Client: The target is a (2Fe-2S)-binding protein from the Terrabacteria group: MSEIREIKVKVNGEWVTGLVKPGMTLLRFLRDNGFTEVKKGCGAGECGACTVLLDGDAITSCLVLALQADGREVVTIKKKDDPLLEALKEAFVSHGAAQCGFCTPDMIMTAKWLLHENPRPTRDDIRDALSGNLCRCTGYQKIVDAIEYVSRDL

The starting minibinder is: GYRRILRSYERRIPFFGRYAARRFVRQLLWTARSMEELLDRGYALDPEFVEFHYDLARLFYDTVGGRSPDLARQLREAMRIIDRVRRRMRQ

Structure prediction before any mutation:
Amino acid sequence: MSEIREIKVKVNGEWVTGLVKPGMTLLRFLRDNGFTEVKKGCGAGECGACTVLLDGDAITSCLVLALQADGREVVTIKKKDDPLLEALKEAFVSHGAAQCGFCTPDMIMTAKWLLHENPRPTRDDIRDALSGNLCRCTGYQKIVDAIEYVSRDL
Amino acid sequence: GYRRILRSYERRIPFFGRYAARRFVRQLLWTARSMEELLDRGYALDPEFVEFHYDLARLFYDTVGGRSPDLARQLREAMRIIDRVRRRMRQ
């Protein structure tokens, strides 16, 4: 409304400037600025695509304000030249962990966060970290297998 | 809306493991602190967003706060901050 403000957010290594209203979510800001790989999956158990990293922390972008990201860095699944994201994407494919792909971005971003928090997670640690994520198509075992595989090469 | 999101979390939070709970509680506390900072900087906040986050923090507190003193402390702090934000918005 009359409180439109300009923010700058570093997204996947590049600064993005945009105008935001006080109530605009980070998800909406990202999608409005061309980062449509971040998908609305909020609320009703449909969340599989709105997780991003904000200054290295895994966050639910539909529940965070765009204003909170001003001057901060966002990483989406489309970040280039990120070896860990590339390894995770490849492992998800090779282990059959990305059947329909709807929940895949959320699982990968959570995995990236987990591996920074604990580079050598047990399978139970991986299941624990994913317990806040929903998957409709792919069994969690294949996802756990893919993440464990990547962790061995760190 | 936010009511639907809150109902979804109500069903899911009991099954969150310690990593998931820690991640979400950290997000909740950080968001609470950011709300207060935004008010200090002269930004207007959406009342529905503020109330939703209070309700969500309370839901986490009631569901997982008993698992860890650290989780309980963070959630109490988040609720305390959001209460201050609510009071300032009414003034």

Consultant: All structures and binding outcomes here are computed predictions, not measurements.

Client: Would a variant with proline in place of the binder's Arg18 outcompete the starting design?

Consultant: Yes, plausibly it would, and it becomes the parent sequence. Arg18, at the start of helix 2, makes a salt bridge with the target's Asp125 and a backbone hydrogen bond to Asp128, whereas proline only grazes Asp128. Proline often suits a helix's first turn and may settle this one, since the binder's Arg23 and Gln27 gain hydrogen bonds to the target.

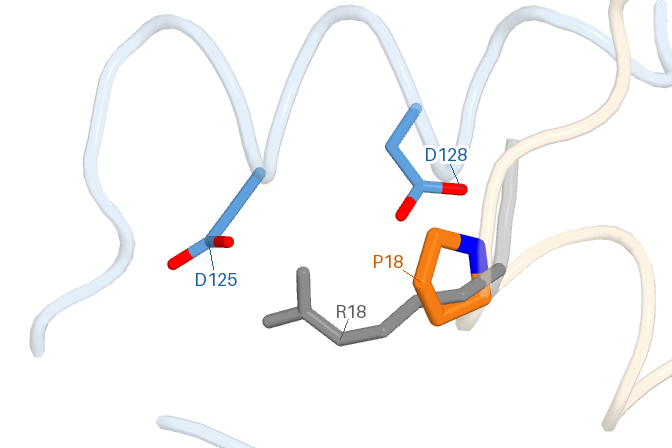
Proline in place of Arg18 near the target's Asp125 and Asp128, with the old side chain gray, the new one orange and target residues blue. Each close-up shows one of several predicted models, with close polar atoms joined by dashes; the description keeps to bonds found in a majority of the models.

Client: Do valine in place of Thr31 and leucine in place of Met35 make the association less stable?

Consultant: No, it is predicted to become more stable, and both join the parent sequence. In helix 2, Thr31 only brushes the target's Val64 and Gln68, while valine makes a backbone hydrogen bond to Gln68. Leucine lightly touches the target's Leu65 and Gln68, where methionine has no lasting contact. Nonpolar side chains may suit this patch, but neither replacement can be credited alone.

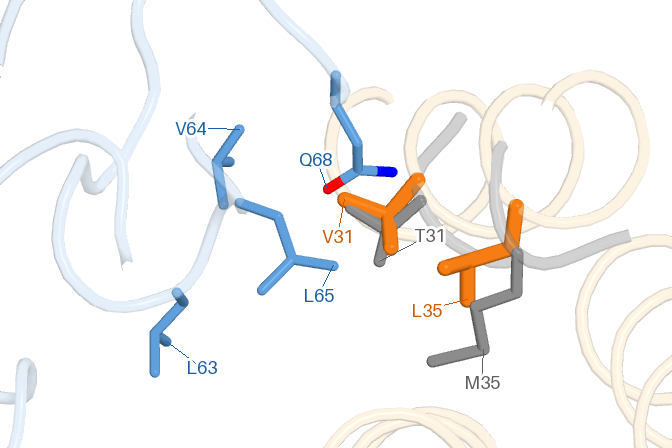
Valine in place of Thr31 and leucine in place of Met35, with the target's Leu63, Val64, Leu65 and Gln68.

Client: Where does a variant with valine in place of Phe15 and leucine in place of Tyr43 land?

Consultant: On par in the predictions, so the parent sequence stays. Position 15, in helix 1, skims the target's Ser131 either way. In the loop after helix 2, leucine keeps tyrosine's contact with the target's Arg5 but loses Leu67. Neither ring seems essential.

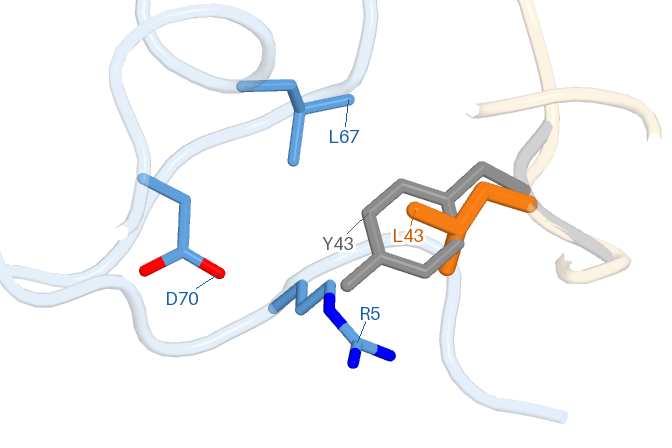
Leucine in place of Tyr43, with the target's Arg5, Leu67 and Asp70.

Client: How's binding affected by phenylalanine in place of Glu37 and alanine in place of Leu56?

Consultant: Negatively, as modelled, so both are dropped. Glu37 in helix 2 loses a faint contact with the target's Arg72, and Leu56 in helix 3 loses one with Leu63. The binder's Tyr9 also leaves Leu63. Removing a complementary charge or loosening the helix bundle could each be responsible.

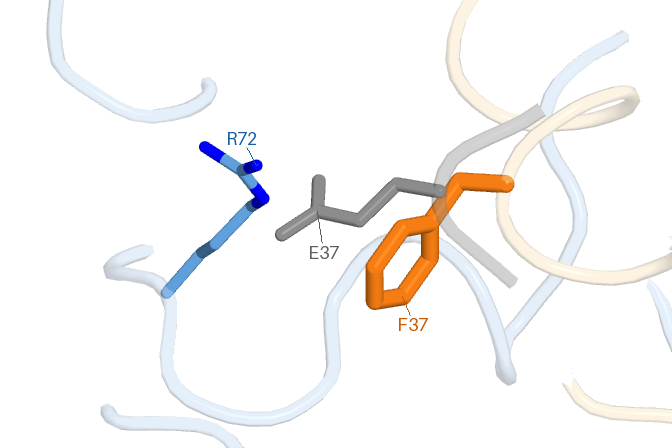
Phenylalanine in place of Glu37, with the target's Arg72.

Client: Is a variant with glutamate in place of Asp55 going to bind worse?

Consultant: No, about equally by prediction, and it is not kept. Neither acid at this helix 3 position holds a contact with the target.

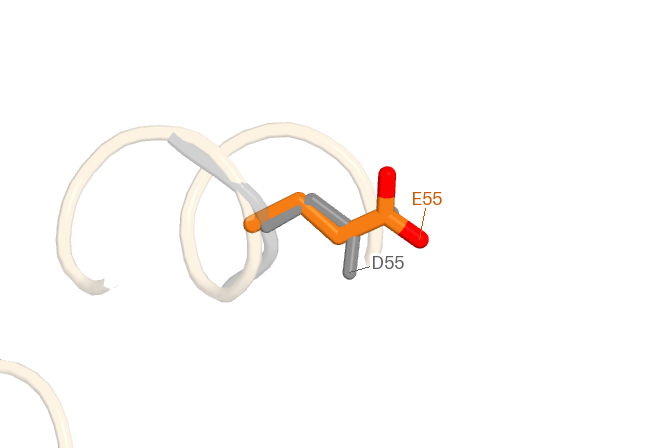
Glutamate in place of Asp55, with no target residue close enough to draw.

Client: Would aspartate in place of Gly17 and valine in place of Phe24 outcompete the parent sequence?

Consultant: No, plausibly that variant would lose, so it is set aside. The loop's Gly17 hydrogen-bonds through its backbone to the target's Ser131, and Phe24 in helix 2 rests on the target's Gly132. Both contacts disappear. The turn may need glycine's flexibility, and valine may be too short, but the effects are not separated.

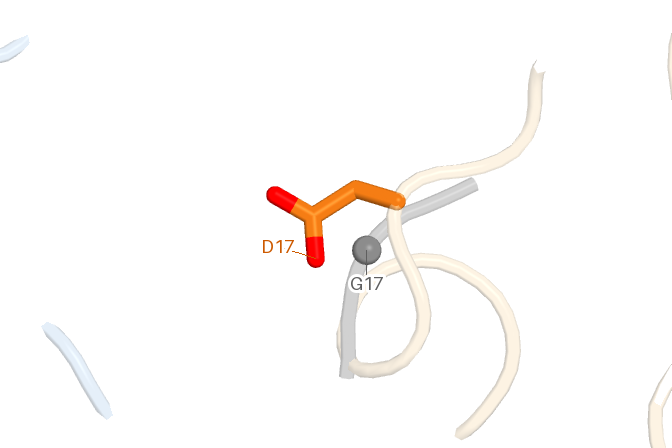
Aspartate in place of Gly17, with the old binder laid onto the new pose and no target residue close enough to draw.

Client: Do lysine in place of Arg26 and serine in place of Asp46 make the association less stable?

Consultant: No, predicted stability is about the same, and neither is adopted. Arg26 in helix 2 pairs with the target's Asp57 and Glu117, while lysine retains only Asp57. In the loop, Asp46 lies against the target's Gly23, and serine just skirts Pro22 and Gly23. One salt bridge may suffice at position 26.

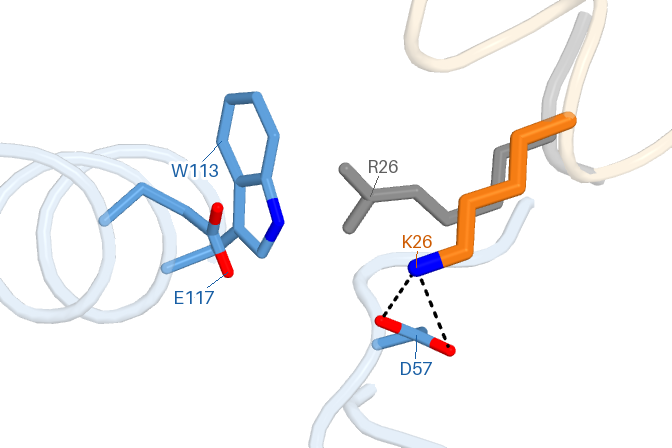
Lysine in place of Arg26, with the target's Asp57, Trp113 and Glu117.

Client: Where do methionine in place of Leu35 and valine in place of Leu38 land the design?

Consultant: Level with the parent sequence in the models, so it stands. In helix 2, position 38 loses its packing against the target's Leu67, and both new residues only graze Gln68. New target contacts from the binder's Ala44 and Phe49 may compensate.

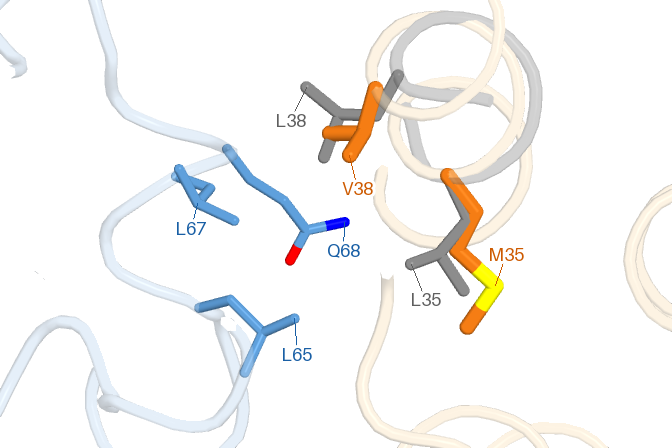
Valine in place of Leu38 and methionine in place of Leu35, with the target's Leu65, Leu67 and Gln68.

Client: How's binding affected by leucine in place of Phe24 and phenylalanine in place of Ala44?

Consultant: It isn't, really, in the predictions, and neither is retained. Leucine gives up the target's Gly132 for a light touch on Thr60. The new loop phenylalanine presses against the target's Pro22, which alanine hardly reaches. A gain may offset a loss, or both may matter little.

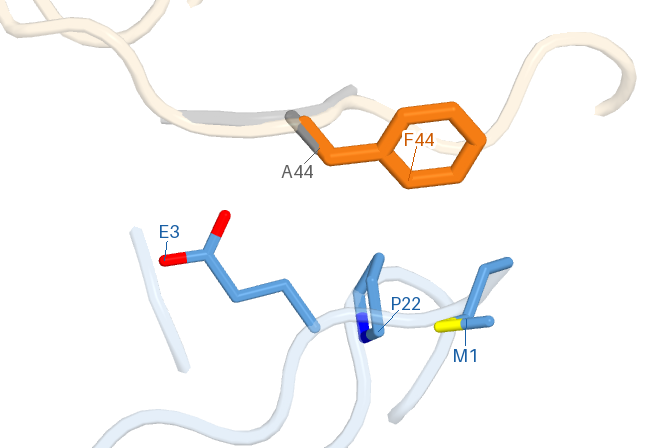
Phenylalanine in place of Ala44, with the target's Met1, Glu3 and Pro22.

Client: Is a variant with histidine in place of Phe16 going to bind worse?

Consultant: No, it is expected to bind about equally, leaving the parent sequence unchanged. This loop phenylalanine covers the target's Ser131 and Gly132. Histidine keeps Gly132, suggesting that a smaller, polar ring is enough.

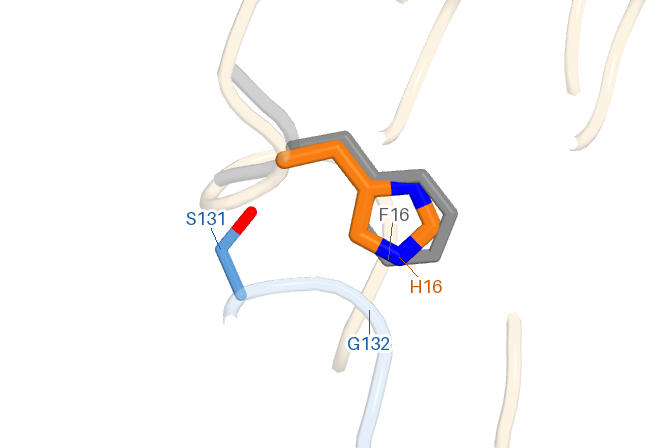
Histidine in place of Phe16, with the target's Ser131 and Gly132.

Client: Would methionine in place of Ala44 outcompete the parent sequence?

Consultant: Plausibly not; they look evenly matched, so alanine stays. Methionine reaches from the loop to the target's Glu3 and Pro22, but the binder's Ile5 and Arg12 lose contacts. Extra bulk here brings no apparent net benefit.

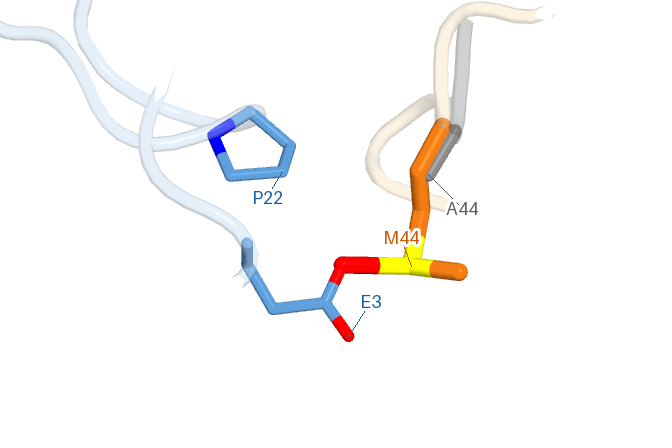
Methionine in place of Ala44, with the target's Glu3 and Pro22.

Client: Do leucine in place of Pro18 and proline in place of Ser34 make the association less stable?

Consultant: Yes, far less stable by prediction, and both are discarded. Leucine gains a backbone hydrogen bond to the target's Asp128. Proline still sits against the target's Gln68 but loses serine's hydrogen bond to it. Proline this deep in helix 2 probably distorts it, though losing Pro18 may contribute too.

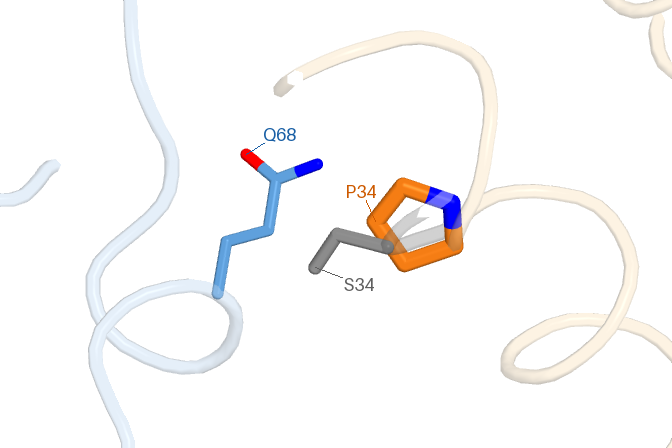
Proline in place of Ser34, with the target's Gln68.

Client: Where does threonine in place of Leu35 land the design?

Consultant: On par, as computed, so leucine remains. Threonine trades light contacts with the target's Leu65 and Gln68 for a hydrogen bond to Gln68, while the binder's Phe49 slips off Leu63. This helix 2 position seems to accept polar and nonpolar residues alike.

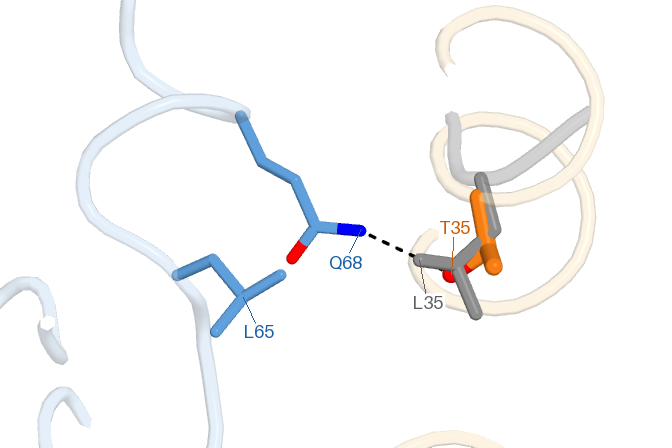
Threonine in place of Leu35, with the target's Leu65 and Gln68.

Client: How's binding affected by threonine in place of Tyr9 and asparagine in place of Ser34?

Consultant: Negatively, the models suggest, so the parent sequence holds. Tyr9 in helix 1 hydrogen-bonds to the backbone of the target's Gly45 and nestles against Gly45, Glu46 and Leu63. Threonine loses all of this. Asparagine preserves serine's contacts with the target's Gln68, making the missing tyrosine the likelier cause.

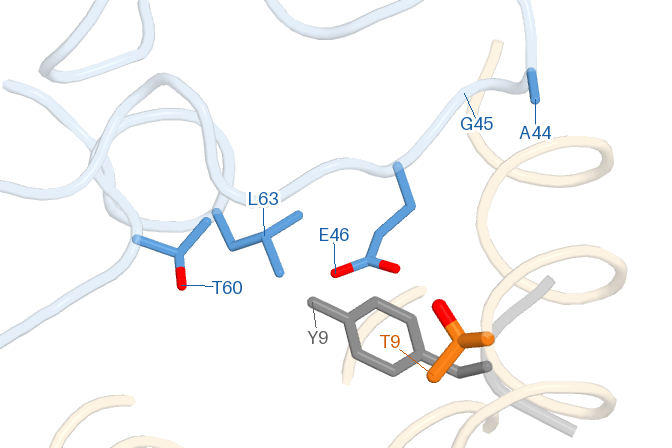
Threonine in place of Tyr9, with the target's Ala44, Gly45, Glu46, Thr60 and Leu63.

Client: Is a variant with phenylalanine in place of Trp30 and proline in place of Asp46 going to bind worse?

Consultant: No, it is predicted to bind better, and both are kept. In helix 2, phenylalanine retains tryptophan's packing against the target's Leu54, Gln68 and Arg72, losing Val64. Proline exchanges the target's Gly23 for Pro22 and Leu65. It may stiffen the loop and suit those nonpolar neighbours, though its share of the gain is unknown.

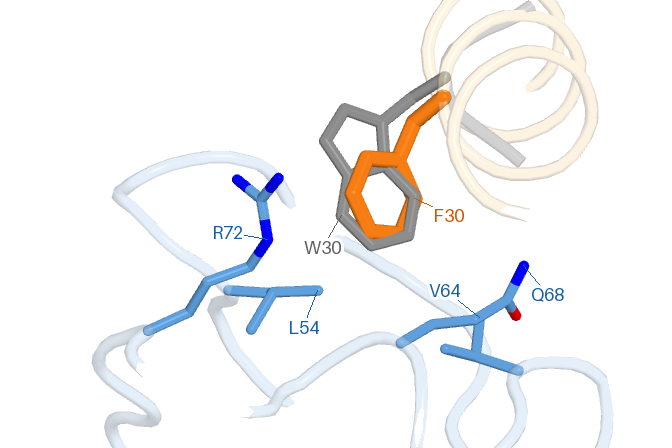
Phenylalanine in place of Trp30, with the target's Leu54, Val64, Gln68 and Arg72.

Client: Which design is best overall?

Consultant: That last variant, predicted to be far better than the start, with a confidently modelled interface. It carries Pro18, Phe30, Val31, Leu35 and Pro46: GYRRILRSYERRIPFFGPYAARRFVRQLLFVARSLEELLDRGYALPPEFVEFHYDLARLFYDTVGGRSPDLARQLREAMRIIDRVRRRMRQ

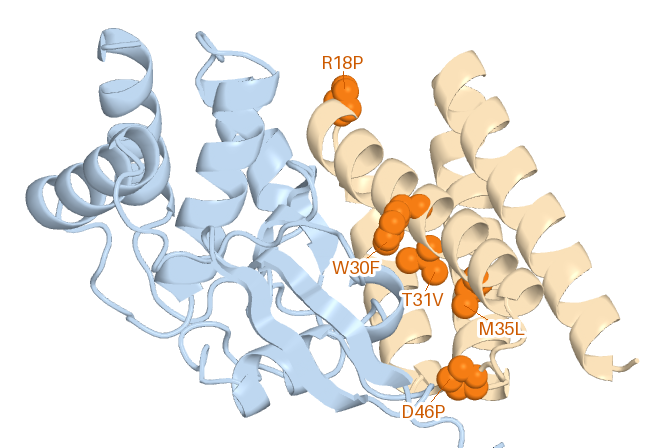
The final complex, with the target pale blue, the binder pale orange and side chains that differ from the start as orange spheres.

Client: What does this target want from a binder?

Consultant: The predictions favor nonpolar cover for the target's Leu63 to Leu67, supplied by the binder's Tyr9, Leu38, Tyr43, Pro46, Phe49, Phe52 and His53. They also favor a ring at binder position 30, valine at 31 and a hydrogen-bonding side chain at 34, all around the target's Gln68. The binder's Arg22 and Arg26 offer positive charge to the target's acidic Asp57 and Glu117 patch. Its Arg12, Tyr19, Arg23 and Gln27 combine packing with hydrogen bonds, though their importance is untested.

Proline is favored at the start of helix 2 and, alongside Phe30, in the loop after it. Judging from paired replacements, avoid proline within that helix, a short side chain at 9, aspartate at 17 with valine at 24, and phenylalanine at 37 with alanine at 56.